Interviewer: How does a binder grip a site where exposed aromatic and aliphatic side chains mingle with acidic groups and loop backbone, each needing a different partner?

The target, a lipocalin-like domain-containing protein from Parabacteroides: MKTNMGKVFTTLLCMMMCLSLYAQGFTPDMVVGLWNFSAPNAPYGYQEGTCQIKKTGENLSAVFTISGTEMTVKEIKKESNTYKCNFYVDGTYVSLIFKQEDKKQLVGKANAEGMVIPITFTKIIKAVQAR

The starting design, a 79-residue minibinder: DEFYEALRFMENSDNPEFKIQYPFYRFLLRRLERLRAEERRAGGERRREIRRERRQIEFRLRIMQRGVREEDRRRRAAA

Folding the sequences together gives this model.
Amino acid sequence: MKTNMGKVFTTLLCMMMCLSLYAQGFTPDMVVGLWNFSAPNAPYGYQEGTCQIKKTGENLSAVFTISGTEMTVKEIKKESNTYKCNFYVDGTYVSLIFKQEDKKQLVGKANAEGMVIPITFTKIIKAVQAR
Amino acid sequence: DEFYEALRFMENSDNPEFKIQYPFYRFLLRRLERLRAEERRAGGERRREIRRERRQIEFRLRIMQRGVREEDRRRRAAA
């Protein structure tokens, strides 16, 4: 009856460890890609655009494009589940903090001139279209 | 000039949206002032680089002005 409780426990533990590794679905590689961003509380002309996030070695970087102008982010630091960076937008110093909400969405806030601006990113999923 | 008129309009407005826009507009306008001064002192390639940046800042300010005017019209129509 109680023949192999140790084997059952070991099997369950191994399954839990595998599930735990599988459940860690959000890695720095998953923020890599092209994103649309929306910041409706930002100044007019800065409320939407794109963000290309890249990883080179262990360094995360990004390029924001707003109305045809590119702003480079040289480094994005990951701290636990939060990503942080600082950069200039048309001479204004911006501090950005964001986290991954799911595979297709990042959420965060930008701080510029002491104003906190909510920002969301939606992943651009390009379906290959033969035309 | 037109940029200072828009700045005063936002400053004197009771529209809460302009409380968000005003500090950013003011910052860009101050940057425009600095670029104008630097452009007068610079020459050659440096002056051309400064002129390009100044024109970009002016473009941004005009976009913001358009947004301010559109929001004002929307608010007045809703009142």

Designer: It presents helices 2 and 3 to the target's loops and neighbouring strands. All structures and outcomes here are computed predictions, not assay measurements.

Interviewer: The first round is Q21->N on helix 2. The glutamine lies against target P43 and Y44, hydrogen-bonding to the backbone of target A42 and Y44. Does the variant match, exceed or trail the starting design?

Designer: Its predicted binding exceeds it, making this the running best. N21 keeps only the target Y44 interactions. Binder I20 gains target P43, and binder F24 trades target I117 for Y46 and T92. The shorter amide may let the helix settle better.

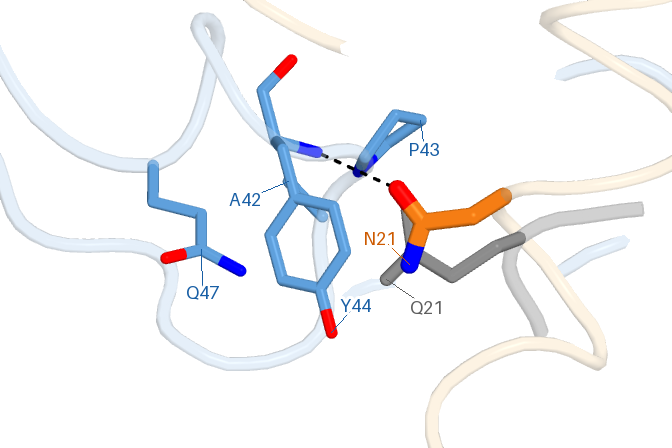
Q21->N, with the old side chain gray, the new one orange, and target A42, P43, Y44 and Q47 blue. In every panel, a dashed line is a polar contact in that particular model; the text follows the consensus of the predictions, so the two can differ.

Interviewer: How does F24->R+Q56->T+R60->L affect the bound state? F24 rests on target P43, Y46 and T92. On helix 3, Q56 grazes target T69 and D90, while R60 lies against target Y46, hydrogen-bonds to its I66 backbone and salt-bridges its D90.

Designer: It is predicted to be greatly destabilised, with no reliable pose. Losing the ring or the salt bridge could be responsible.

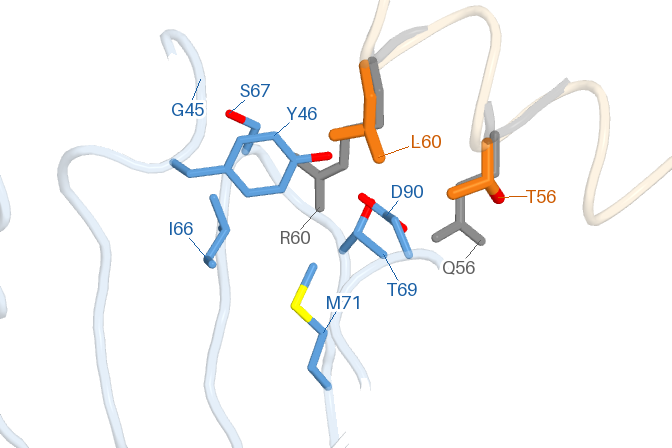
R60->L and Q56->T laid onto the earlier pose, near target Y46, I66, T69 and D90.

Interviewer: M64, on helix 3, skims target P43 and Y44. Is M64->I predicted to bind more strongly?

Designer: No, it appears comparable, so methionine stays. Isoleucine only brushes target Y44 and Y46, apparently exchanging one marginal fit for another.

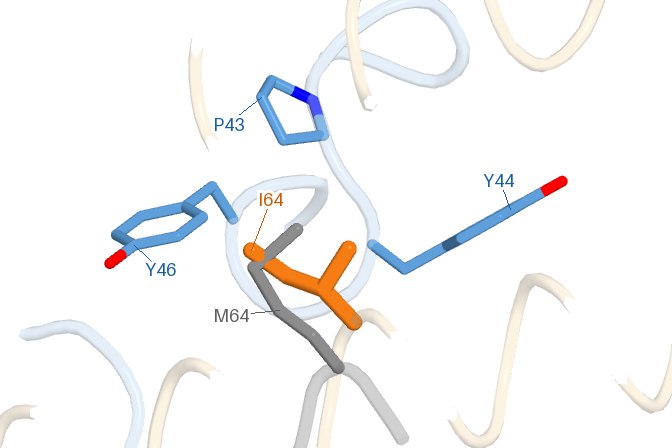
M64->I beside target P43, Y44 and Y46.

Interviewer: Is F24->N+Q56->N+F59->I likely to hurt? F24 and Q56 sit as before, and F59 grazes target S67.

Designer: Yes, it is predicted to hurt badly, leaving no dependable pose. Removing the F24 ring is again a suspect, though not isolated.

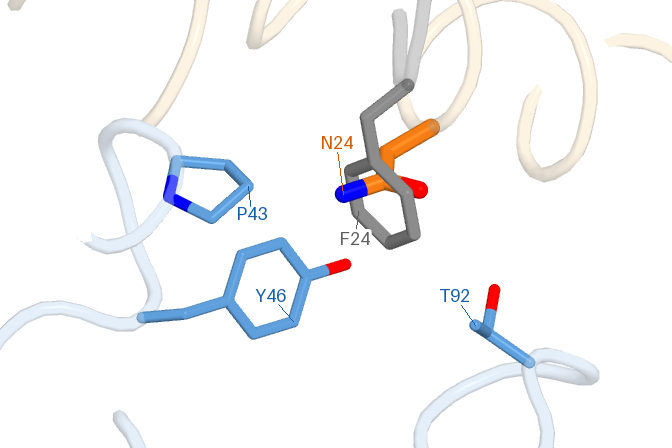
F24->N beside target P43, Y46 and T92.

Interviewer: V68, on helix 3, leans on target Y44. Does V68->W retain, exceed or fall short of the running best's binding?

Designer: It falls far short in the prediction, and its placement is uncertain. The indole may be too bulky there.

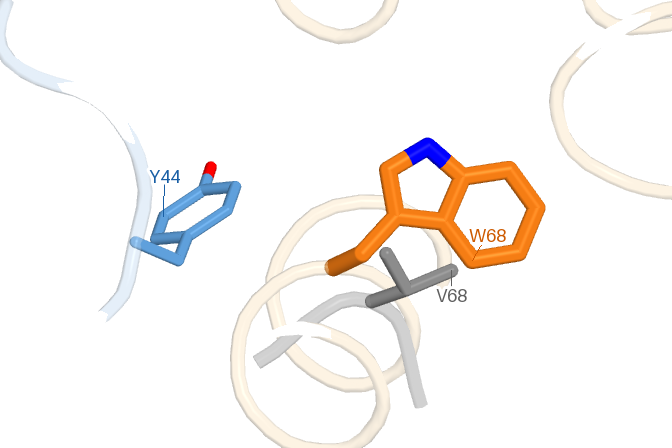
V68->W beside target Y44.

Interviewer: How would you characterise N21->P, at the asparagine bonded to the target's Y44 backbone?

Designer: The modelled complex is severely destabilised, without a trustworthy pose. Proline cannot supply that hydrogen bond and may distort helix 2.

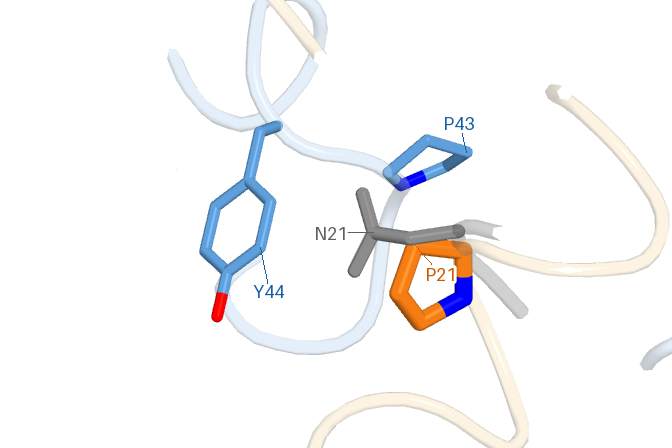
N21->P beside target P43 and Y44.

Interviewer: G67, on helix 3, hardly reaches target Y44. Does G67->A bind more strongly?

Designer: No, it is predicted to bind far more weakly. No clear pose explains why, but even a methyl group might crowd this spot.

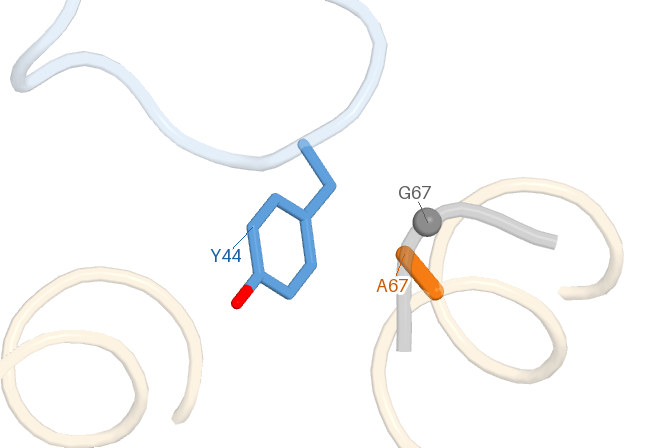
G67->A beside target Y44.

Interviewer: Would R60->M hurt? The arginine engages target Y46, I66 and D90.

Designer: Yes, predicted binding drops sharply, and no convincing pose emerges. Methionine is long but lacks the charged, hydrogen-bonding tip, which suggests that tip matters.

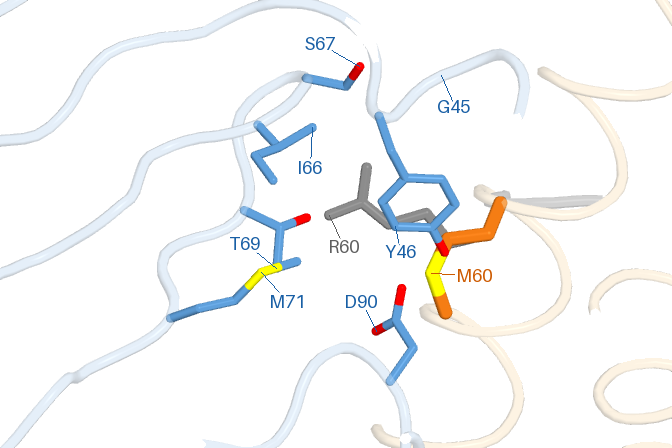
R60->M laid onto the earlier pose, near target Y46, I66 and D90.

Interviewer: How does F59->D compare with the running best? The ring only skims target S67.

Designer: It retains the predicted binding and is not adopted. Aspartate finds no lasting partner, while binder M64 gains target Y46. Position 59 seems peripheral.

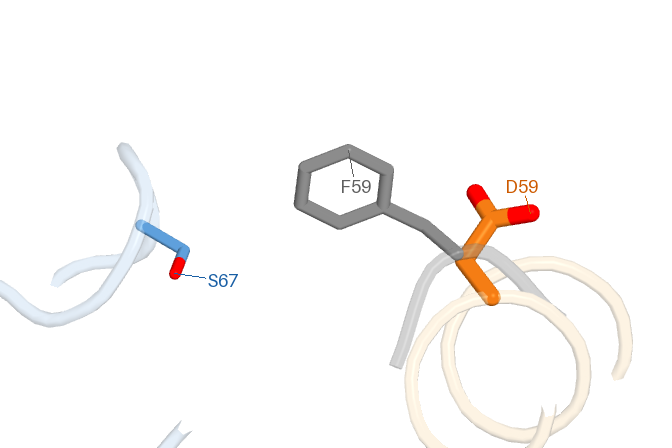
F59->D beside target S67.

Interviewer: What does K19->S+P23->Q+F27->L, all on helix 2, do to the bound state? K19 brushes target M115, P23 has no stable contact, and F27 rests on target G91.

Designer: It is predicted to be greatly stabilised, and this becomes the running best. Q23 meets target M115, L27 meets target E113, and S19 has no regular partner. Binder I20 gains target I117, binder R31 gains target G91, and binder Q56 hydrogen-bonds to target T69. Replacing proline may regularise the helix, but this round cannot apportion credit.

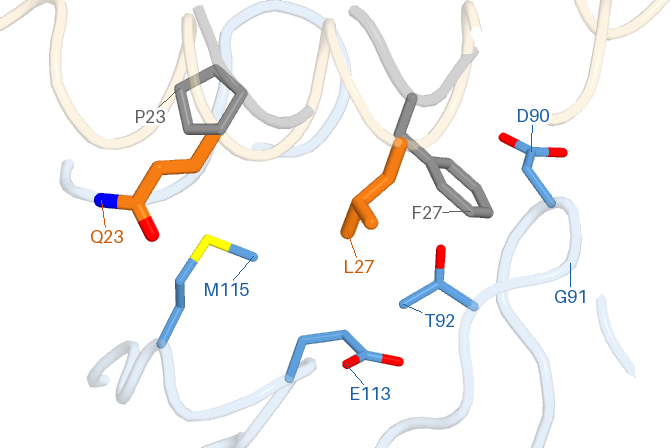
F27->L and P23->Q near target G91, E113 and M115.

Interviewer: Is E17->P+F59->L+V68->L expected to bind more strongly? Here E17 has no persistent contact, F59 lies against target S67, and V68 against target Y44.

Designer: No, far more weakly, by prediction. P17 and L59 hold no contact, L68 merely grazes target Y44, and binder M64 loses target P43 and Y46, although binder E71 hydrogen-bonds to target Y44. Poorer packing or strain from proline could contribute.

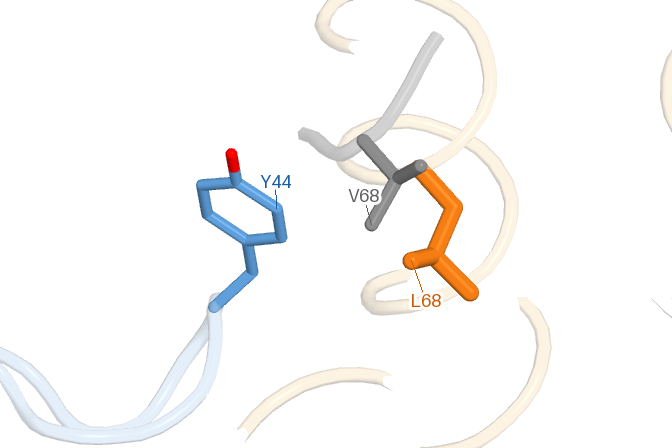
V68->L beside target Y44.

Interviewer: Is F18->I+I20->M+I57->K likely to hurt? F18 skims target Y44, I20 covers target P43, M115 and I117, and I57, on helix 3, rests on target D90.

Designer: Yes, the predicted loss is large. I18 loses contact, M20 misses target I117, and K57 scarcely reaches target D90 despite the opposite charge. The original hydrophobic shapes may fit better.

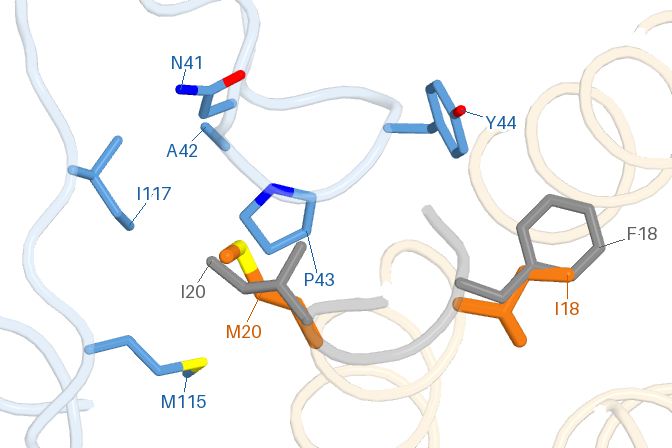
I20->M and F18->I near target P43, Y44, M115 and I117.

Interviewer: L28 lightly touches target Y46 and D90. Where does L28->P stand against the running best?

Designer: Its predicted binding falls far short, with no credible pose. Proline probably disrupts helix 2.

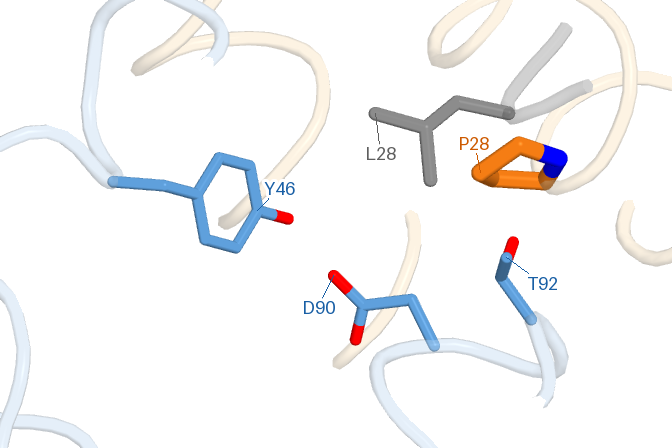
L28->P near target Y46, D90 and T92.

Interviewer: L27 lies against target E113. How does the reversion L27->F affect the complex?

Designer: It is predicted to destabilise it. The ring sits on target T92 instead, and binder Q56 switches its hydrogen bond from target T69 to D90. Leucine therefore seems to contribute to the earlier triple mutation's gain.

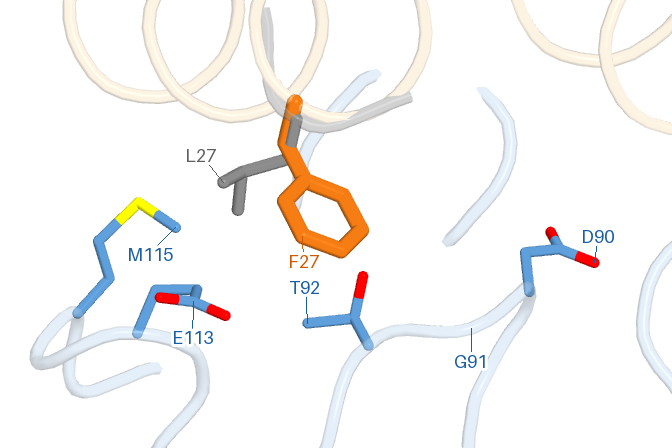
L27->F near target D90, T92 and E113.

Interviewer: Does L27->Y, replacing that same leucine, bind more strongly?

Designer: No, it is predicted to bind much more weakly. Tyrosine touches target T92 and E113, while binder Q56 loses its packing against target T69. Reaching target E113 is evidently insufficient, and both rings may nudge helix 3 out of position.

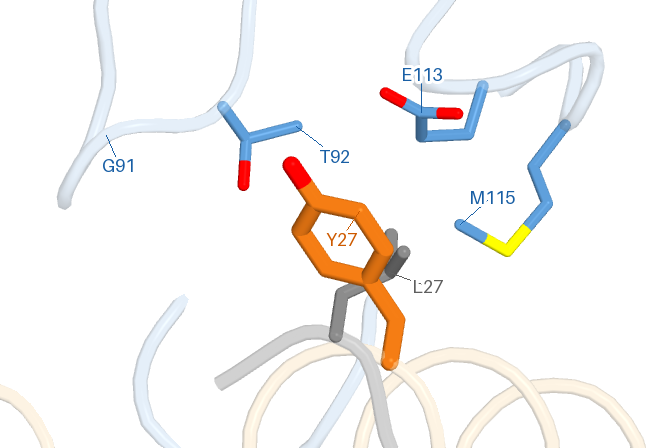
L27->Y near target T92 and E113.

Interviewer: R31, on helix 2, rests on target G91. Would R31->Q hurt?

Designer: No, the modelled interaction stays about the same, and arginine remains. Glutamine only brushes target D90 and G91, so this contact probably contributes little.

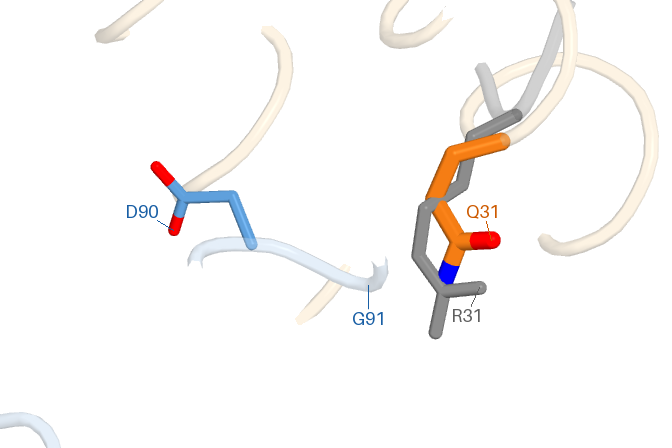
R31->Q beside target D90 and G91.

Interviewer: M64 now sits against target P43 and Y46. In this background, does M64->I match, exceed or trail the running best?

Designer: It exceeds it in predicted binding and is carried forward. I64 only skims target P43, Y44 and Y46, but binder R60 gains a hydrogen bond to the target's G45 backbone. The shorter side chain may give arginine room. This mutation is neutral before the changes at 19, 23 and 27, so its benefit appears to depend on that background.

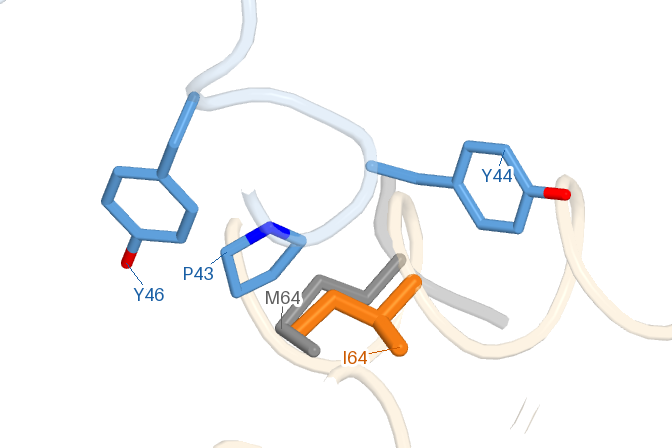
M64->I beside target P43, Y44 and Y46.

Interviewer: Q23 leans on target M115. How would you characterise Q23->R?

Designer: The computed stability is essentially unaltered, so glutamine stays. Arginine keeps that contact and hydrogen-bonds to the target's E113 backbone, a gain perhaps offset by shedding water and restraining a flexible chain.

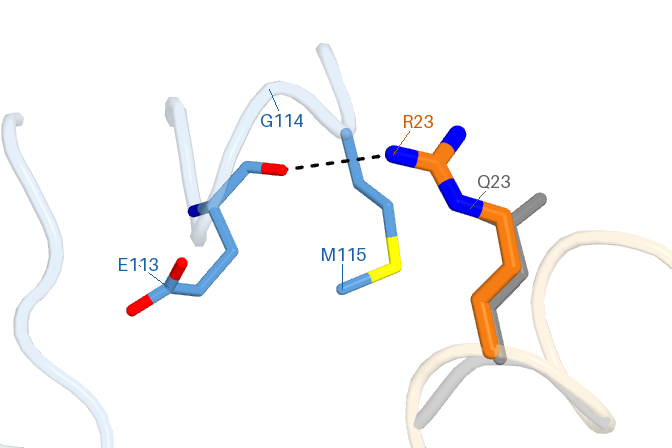
Q23->R near target E113, G114 and M115.

Interviewer: Which design is best overall?

Designer: The one carrying K19->S+Q21->N+P23->Q+F27->L+M64->I. It is predicted to bind far better than the start, with a confidently modelled interface.

Its sequence: DEFYEALRFMENSDNPEFSINYQFYRLLLRRLERLRAEERRAGGERRREIRRERRQIEFRLRIIQRGVREEDRRRRAAA

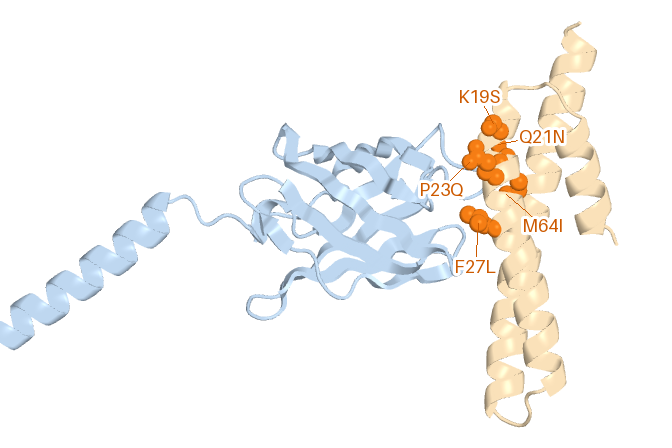
The final complex, target pale blue and binder pale orange, with side chains that differ from the start as orange spheres.

Interviewer: What does this target want from a binder?

Designer: On helix 3, the predictions favor arginine at 60, pairing with target D90 and bonding to the target's G45 and I66 backbone. Around it, binder Q56 offers an amide to target T69, and compact branched side chains suit 57, 64 and 68.

On helix 2, they favor a short amide at 21 for the target's Y44 backbone, hydrophobic I20 and F24 over target P43 and M115, and leucine at 27. Binder positions 23, 31 and 59 each tolerate a quite different side chain.

They disfavor an uncharged replacement at 60, aromatic rings at 27, extra bulk at 67 or 68, and proline within helix 2.